Let's begin with the surface that the binder covered. On our target, an IrrE N-terminal-like domain-containing protein, it ran along the first helix, where charged, polar and hydrophobic side chains sit together, and spread onto a neighbouring strand and a later helix and loop.

The target sequence: MDDIVIDLCNYAMKHNIGFILTKHLDSSTVAAANTESRTIIVNTNYKDKRQIPLQFAHEIGHIVNGDHSMRALYFTPSRYGIELKANITALNLLAPYYLEDKPDEYVDVDSFMEMFAVPEHLRDAAEQVLYSND

The starting binder, a nanobody: QVQLQESGGGSVQAGGSLRLSCVASGSTFGIDLMDWYRQAPGKQRELVAGINTDGNTFYGDFVKGRFTISRDNAKNTVYLQMDSLKPEDTAVYYCAARQRPSRYRLRRYWGHGTQVTVSS

Modelled complex:
């Protein structure tokens, strides 16, 4: 189990978010949230292990952002609407792990995106998270 | 500067029980999540259970209600009650603690491990 995923579990618990981590789903099945029950399913058998923390953080973002849906909200890298907001929340949750002990001259969006397999069309969001903080 | 010491391991027959303890000492400010891992020979280390200072818990899939994690915050001690033990539970059990002294710093500490052996 990845250390970042375990830290996200603790974050979820402190925010009254339930989760199921399972290796028994197809390798292409992405994470999903039920906002009514505040429960997240994370596929630890997902094909790109680097992206599992992003998928989990994204679903946490839906719940902490107060998003509501009668249907499950699946991880999607959309740059619009509540999906973009969830992705920004997710990237903000992950940025400290990338920035840990890293000198400013070594911070660059390409390596951040590589660490978590961030989809390319979320590059602007990733840059906003890394370079516009105070 | 956190030291973790496990105890309570040993040999037991299948179906038996063991209770593991882990005491954290040293500069323990900022420790929140404490967890147990296990590693059998030739296998990857796997999460058994975790508990935070608020008493929230989670468990690995293989636990299936057989193990219970608990914590005494005043003593900086976590416990793992292991019931209905099976030979496949044979492993070295490690305590871990996660300390976040600041927003951008995360420290992880490991104990030395305690052997659990379950015979058929």
């Amino acid at each position: 189990m990845d250390d970042i995923v375990i830290d996200l579990c603790n974050y979820a618990m402190k925010h009254n978010i339930g989760f199921i981590l399972t290796k028994h789903l197809d390798s292409s099945t992405v994470a999903a949230a039920n906002t009514e029950s505040r429960t997240i399913i994370v596929n630890t058998n997902y094909k790109d292990k680097r992206q599992i923390p992003l998928q989990f953080a994204h679903e946490i973002g839906h719940i902490v952002n107060g998003d509501h849906s009668m249907r499950a909200l699946y991880f999607t890298p959309s740059r619009y609407g509540i999906e973009l907001k969830a992705n920004i929340t997710a990237l903000n949750l992950l940025a400290p792990y990338y920035l840990e002990d890293k000198p400013d001259e070594y911070v660059d969006v390409d390596s951040f995106m590589e660490m978590f397999a961030v989809p390319e069309h979320l590059r602007d969001a990733a840059e906003q998270v890394l370079y516009s903080n105070d | 500067q956190v030291q973790l010491q496990e105890s309570g391991g040993g040999s037991v027959q299948a179906g038996g029980s063991l209770r593991l303890s882990c005491v954290a000492s040293g500069s323990t400010f900022g420790i929140d999540l404490m967890d147990w891992y296990r590693q059998a020979p030739g296998k990857q280390r796997e999460l058994v259970a975790g508990i935070n200072t608020d008493g929230n818990t989670f468990y690995g899939d293989f636990v299936k209600g057989r193990f219970t994690i608990s914590r005494d915050n005043a003593k900086n001690t976590v416990y793992l009650q292991m019931d209905s033990l099976k030979p496949e539970d044979t492993a070295v059990y490690y305590c871990a603690a996660r300390q976040r002294p600041s927003r951008y710093r995360l420290r992880r500490y490991w104990g030395h491990g305690t052997q659990v052996t379950v015979s058929s």

Nobody measured binding here, so every structure and outcome is a computed prediction. Residues are numbered sequentially along each chain, not by an antibody scheme. Each round changed the best binder so far, which I'll call the parent sequence.

## Round 1: Asn52→Gln

The binder's Asn52, in CDR2, hydrogen-bonded to the target's Asn10 and rested against its Lys14. Against the parent sequence, Asn52→Gln was predicted to leave the nanobody a far poorer binder.

No reliable bound arrangement emerged, and the change was dropped. Glutamine offers the same amide one carbon farther out, so reach probably mattered here.

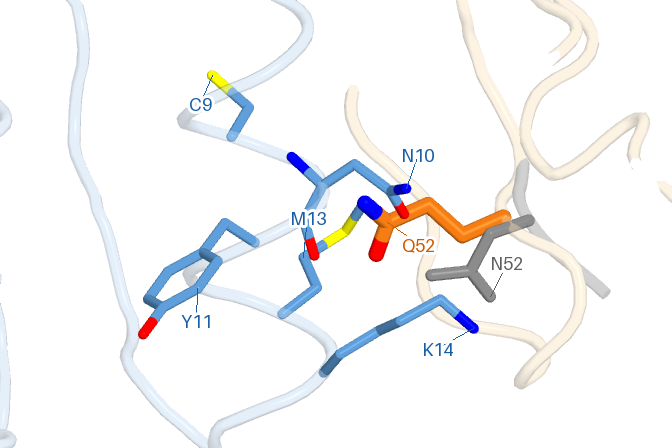
Asn52→Gln laid onto the parent's pose near target Asn10 and Lys14, with the old side chain gray, the new one orange and target residues blue. These views use one predicted model apiece and draw its polar contacts as dashes; the discussion ignores those that don't recur across predictions.

## Round 2: Tyr104→Arg and Leu106→Ile

In CDR3, Tyr104 lay against target Pro96 and Leu99, while Leu106 touched target Tyr97 and made a backbone hydrogen bond to Glu100. The double variant was expected to gain affinity, and it became the parent sequence.

Arg104 now hydrogen-bonded to the target backbone at Val129 and Leu130 and touched Asp134. Ile106 nestled against target Pro96, Tyr97 and Glu100. Arginine's long reach to backbone carbonyls may have helped, as may isoleucine's fit, but we can't divide the credit.

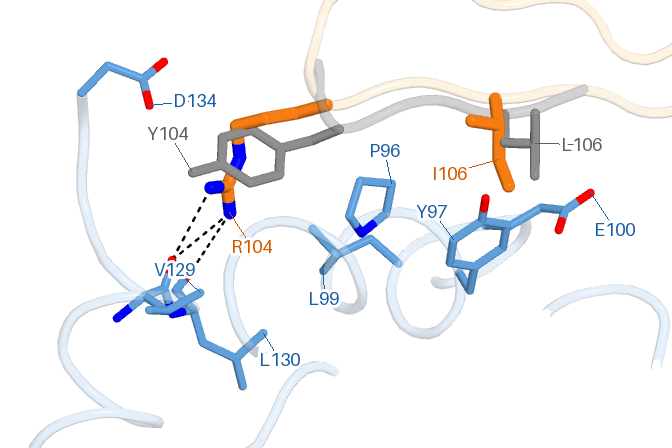
Tyr104→Arg and Leu106→Ile near target Pro96, Tyr97, Val129 and Leu130, with the old binder laid onto the new pose.

## Round 3: Asp54→Glu, Phe58→Ile and Arg100→His

In CDR2, Asp54 formed a salt bridge with target Lys14, and Phe58 by now had no stable partner. In CDR3, Arg100 hydrogen-bonded to target Tyr97. Against the target, this variant was predicted to perform better than the parent sequence, and all three changes were carried forward.

Ile58 settled onto target Cys9 and Phe19, His100 hydrogen-bonded to target Asp7, and Glu54 only grazed Lys14. The new hydrophobic packing was a plausible contributor, though this round alone couldn't show that.

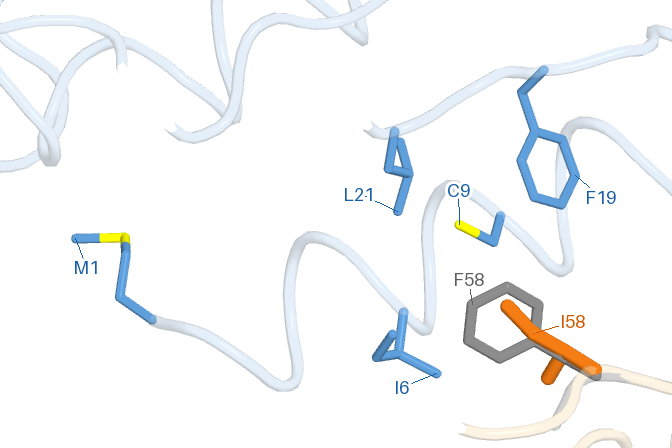
Phe58→Ile beside target Ile6, Cys9 and Phe19.

## Round 4: Ile58→Phe

Here Ile58, sitting on target Cys9 and Phe19, went back to phenylalanine. In the model, the variant behaved as a severely compromised binder, so isoleucine stayed.

The ring kept target Phe19 but lost Cys9, and a new salt bridge from binder Arg98 to target Asp7 didn't compensate. Because this change came alone, it suggested that the patch suited a compact, branched side chain better than a flat ring.

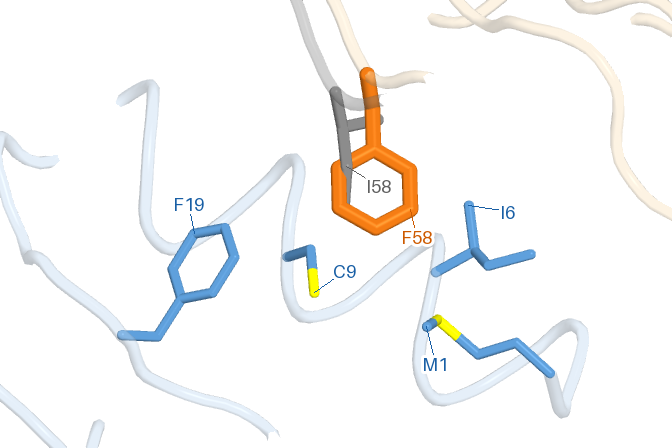
Ile58→Phe with target Ile6, Cys9 and Phe19.

## Round 5: Asn52→Leu, Ile58→Phe and Ile106→Leu

Asn52 had its hydrogen bond to target Asn10, Ile58 covered target Cys9 and Phe19, and Ile106 met target Pro96, Tyr97 and Glu100. Under these changes, predicted binding was far worse, and the parent sequence stood.

The model couldn't place the binder with confidence. Phenylalanine at 58 had already hurt on its own, and removing the amide at 52 may have added to that.

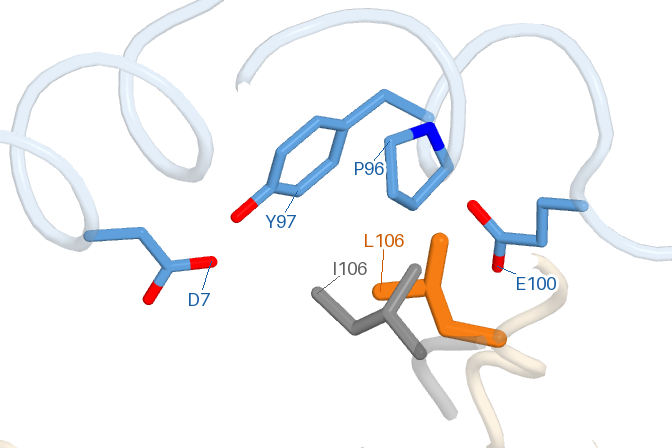
Ile106→Leu beside target Pro96, Tyr97 and Glu100.

## Round 6: Asn52→Arg, Asn56→His and Arg103→Ile

Asn52 bonded to target Asn10, its CDR2 neighbour Asn56 leaned on target Met13, and Arg103 in CDR3 just brushed target Pro96 and Asp134. Compared with the parent sequence, these changes were predicted to make a much poorer binder, and none was kept.

There was no trustworthy complex to inspect. A long, positive arginine near target Lys14 could have been unfavorable, but the other changes may have shared the blame.

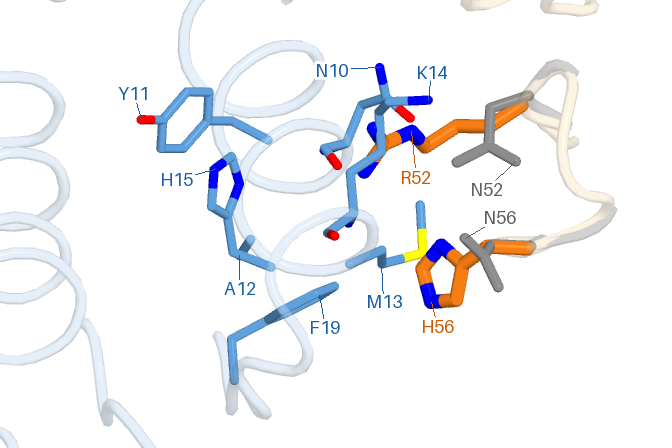
Asn52→Arg and Asn56→His laid onto the parent's pose near target Asn10, Met13 and Lys14.

## Round 7: Asn52→Leu

This time Asn52, the partner of target Asn10, became leucine with nothing else altered. The variant was expected to lose a great deal of affinity, and it was set aside.

Again the binder found no convincing placement. Leucine is roughly asparagine's size, but its side chain cannot hydrogen-bond. Taken with the glutamine result, that suggested the site needed both polarity and a short reach.

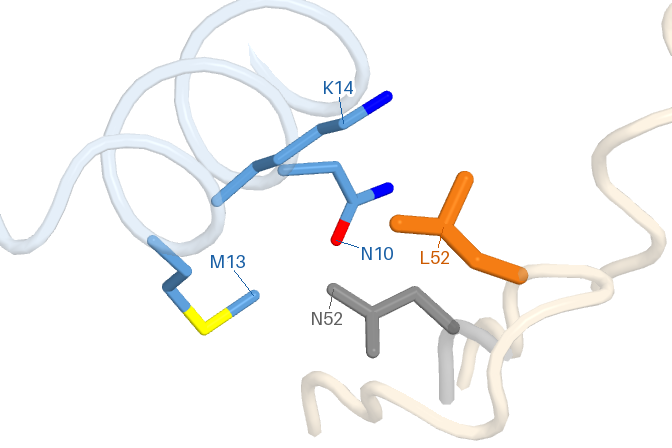
Asn52→Leu with target Asn10, Met13 and Lys14.

## Round 8: Asp35→Glu, Thr53→Val and Arg105→Lys

Each of these residues only skimmed the target: Asp35 in CDR1 at Ile6, Thr53 in CDR2 at Lys14, and Arg105 in CDR3 at Pro96. The variant was predicted to perform worse than the parent sequence, and it went no further.

Val53 and Lys105 made no lasting contact, while Glu35 came close to target Asp3. Binder Ile58 also traded target Cys9 and Phe19 for Met13. Repulsion between the acids was one possible cause, though it wasn't tested separately.

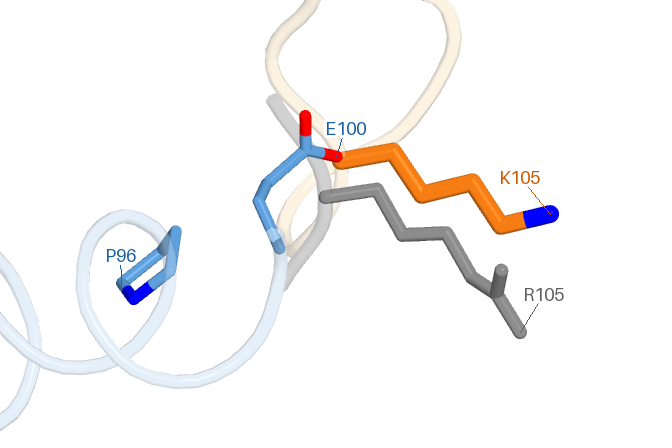
Arg105→Lys near target Pro96 and Glu100.

## Round 9: Ile106→Phe

Ile106 lay across target Pro96, Tyr97 and Glu100. With phenylalanine there, the variant behaved as a weaker binder in the model, and isoleucine was retained.

The ring touched the same residues, but binder Arg108 lost its salt bridge and backbone hydrogen bond to target Glu100. Perhaps the extra bulk disturbed that neighbour, outweighing contacts gained along the target's first helix.

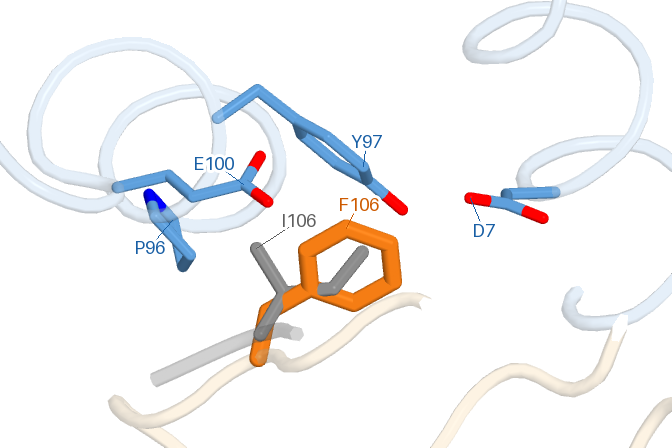
Ile106→Phe with target Pro96, Tyr97 and Glu100.

## Round 10: Leu33→Ala, Asp35→Lys and Ile106→Leu

In CDR1, Leu33 pressed against target Ile6 and Asn10, and Asp35 just reached that same Ile6. Ile106 still met target Pro96, Tyr97 and Glu100. Under these changes, computed binding was much worse, so we stayed with the parent sequence.

The predicted complex was too uncertain to interpret. Trimming leucine to alanine plausibly removed useful packing, but no single change could be held responsible.

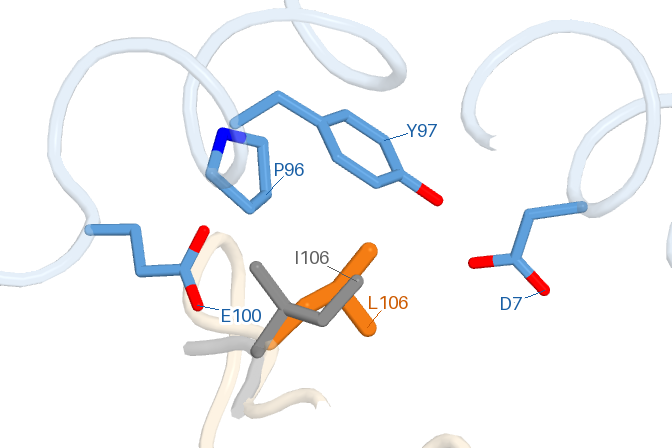
Ile106→Leu laid onto the parent's pose near target Pro96, Tyr97 and Glu100.

## Round 11: Pro101→Leu

Pro101, in CDR3, had no consistent contact with the target. Against the parent sequence, Pro101→Leu was predicted to give a better binder, and this variant became the new parent.

Leu101 had no regular partner either, so its own contacts didn't explain the gain. Elsewhere, binder Arg98 picked up salt bridges to target Asp3 and Asp7 and packing against Tyr97, while Arg108 lost its salt bridge to target Glu100. Releasing proline's backbone constraint may have let the loop settle differently.

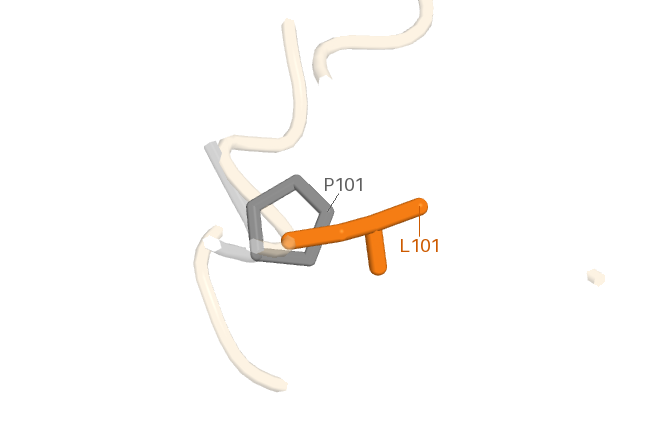
Pro101→Leu, with no target residue near enough to draw.

## Round 12: Arg98→Asn

Arg98, in CDR3, formed salt bridges with target Asp3, Asp7 and Glu100 and lay against Asp7 and Tyr97. The Arg98→Asn variant was expected to keep about the affinity of the parent sequence, which stayed in place.

Asn98 touched and hydrogen-bonded to target Asp7, and binder His100 regained a hydrogen bond to that same acid. These may have offset the lost salt bridges, which often contribute little when exposed to water.

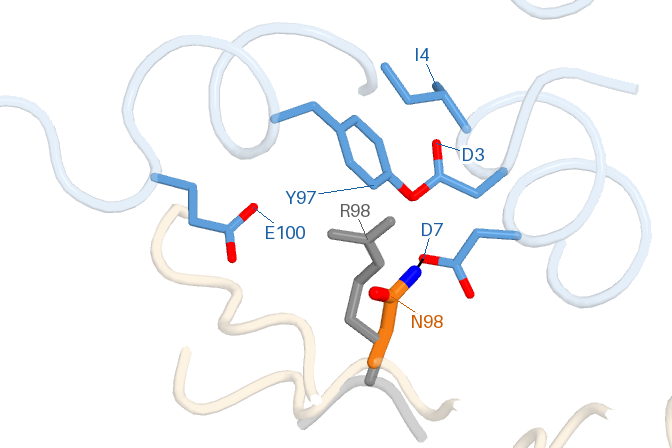
Arg98→Asn among target Asp3, Asp7, Tyr97 and Glu100.

## Round 13: Asp32→Asn and Asn52→Leu

Asp32, in CDR1, and Asn52 both hydrogen-bonded to target Asn10, and Asp32 also formed a salt bridge with target Lys14. Against the target, the variant was predicted to perform far worse than the parent sequence, and it was discarded.

The binder shifted, leaving Leu52 against target Ile6 and Asn10 and Asn32 scarcely reaching Lys14. Binder Glu54 lost its salt bridge to that lysine too. The polar network seemed to have come apart, though Asn52→Leu alone had been enough for a large predicted loss.

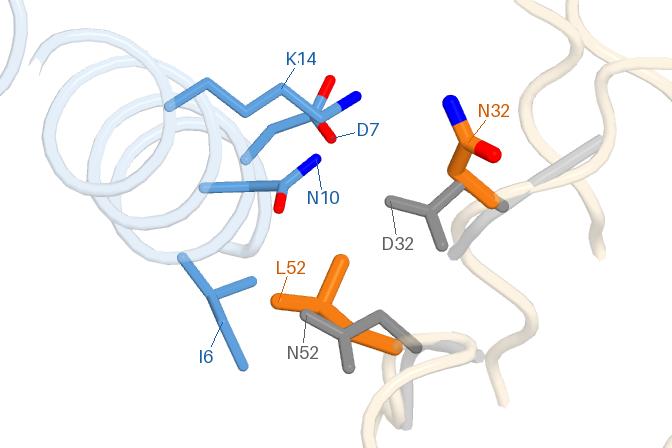
Asp32→Asn and Asn52→Leu near target Ile6, Asn10 and Lys14, with the old binder laid onto the new pose.

## Round 14: Glu54→Asn, Ile58→Tyr and Leu101→Ile

In this parent, Glu54 formed a salt bridge with target Lys14, Ile58 sat on target Cys9 and Phe19, and Leu101 had no stable partner. The modelled variant behaved as a badly compromised binder and wasn't kept.

Asn54 hardly met target Lys14, Tyr58 lay on target Ile6 and Met13 instead of the old patch, and Ile101 remained unengaged. Losing the charge at 54, placing a ring at 58, or both could have accounted for it.

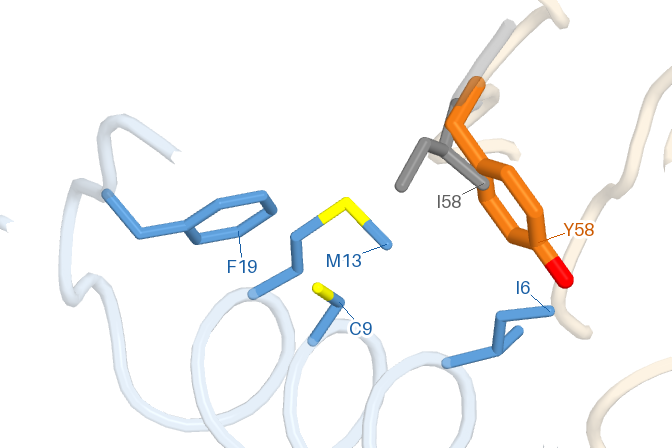
Ile58→Tyr with target Ile6, Cys9, Met13 and Phe19.

## Round 15: Thr57→Val and Ile58→Lys

In CDR2, Thr57 lightly touched target Met13, while Ile58 covered target Cys9 and Phe19. Under these changes, predicted binding was far worse, and the parent sequence remained.

No dependable pose came out. Putting a charge on a hydrophobic patch was a likely cause, although the lysine wasn't tried alone.

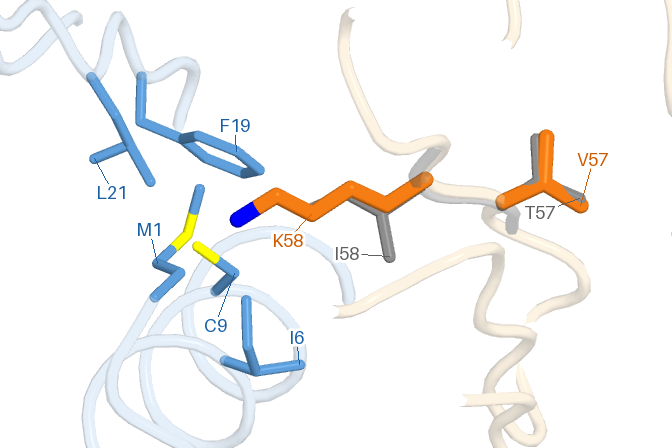
Thr57→Val and Ile58→Lys laid onto the parent's pose near target Ile6, Cys9 and Phe19.

## What the predictions favored

The best design came from round 11 and was predicted to bind far better than the start, with a confidently modelled interface. It carried Asp54→Glu, Phe58→Ile, Arg100→His, Pro101→Leu, Tyr104→Arg and Leu106→Ile.

Its sequence: QVQLQESGGGSVQAGGSLRLSCVASGSTFGIDLMDWYRQAPGKQRELVAGINTEGNTIYGDFVKGRFTISRDNAKNTVYLQMDSLKPEDTAVYYCAARQHLSRRRIRRYWGHGTQVTVSS

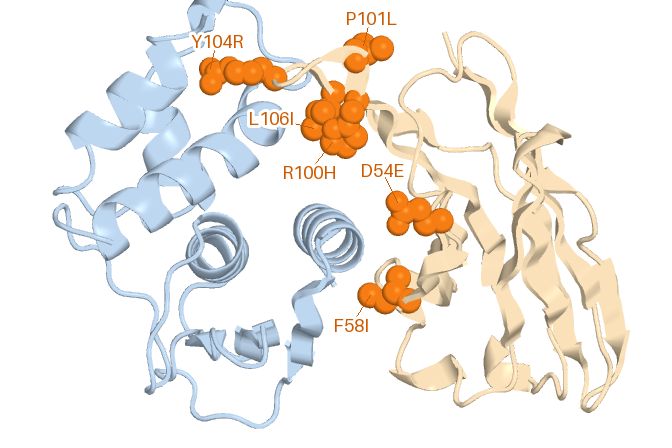
The final complex, with the target pale blue, the binder pale orange and side chains that differ from the start as orange spheres.

So what did this target want? Along its first helix, the predictions favored a short amide, binder Asn52, facing target Asn10, with binder acids at 32 and 54 beside target Lys14, although those acids were never changed alone. Binder Leu33 and framework Leu47 covered target Ile6, and a branched hydrophobic residue, Ile58, fitted target Cys9 and Phe19.

In CDR3, they favored leucine over proline at 101, and isoleucine over phenylalanine at 106, against target Pro96 and Tyr97. Binder Arg104 reached the target backbone, though its separate worth was unknown. Position 98 accepted either arginine or asparagine beside target Asp7.

As for what to avoid in the binder, the predictions argued most clearly against a longer or nonpolar side chain at 52 and an aromatic ring at 58, and to a lesser degree a ring at 106. From combined changes only, they also cautioned against a charge at 58, a smaller side chain at 33, and a longer acid at 35 approaching target Asp3.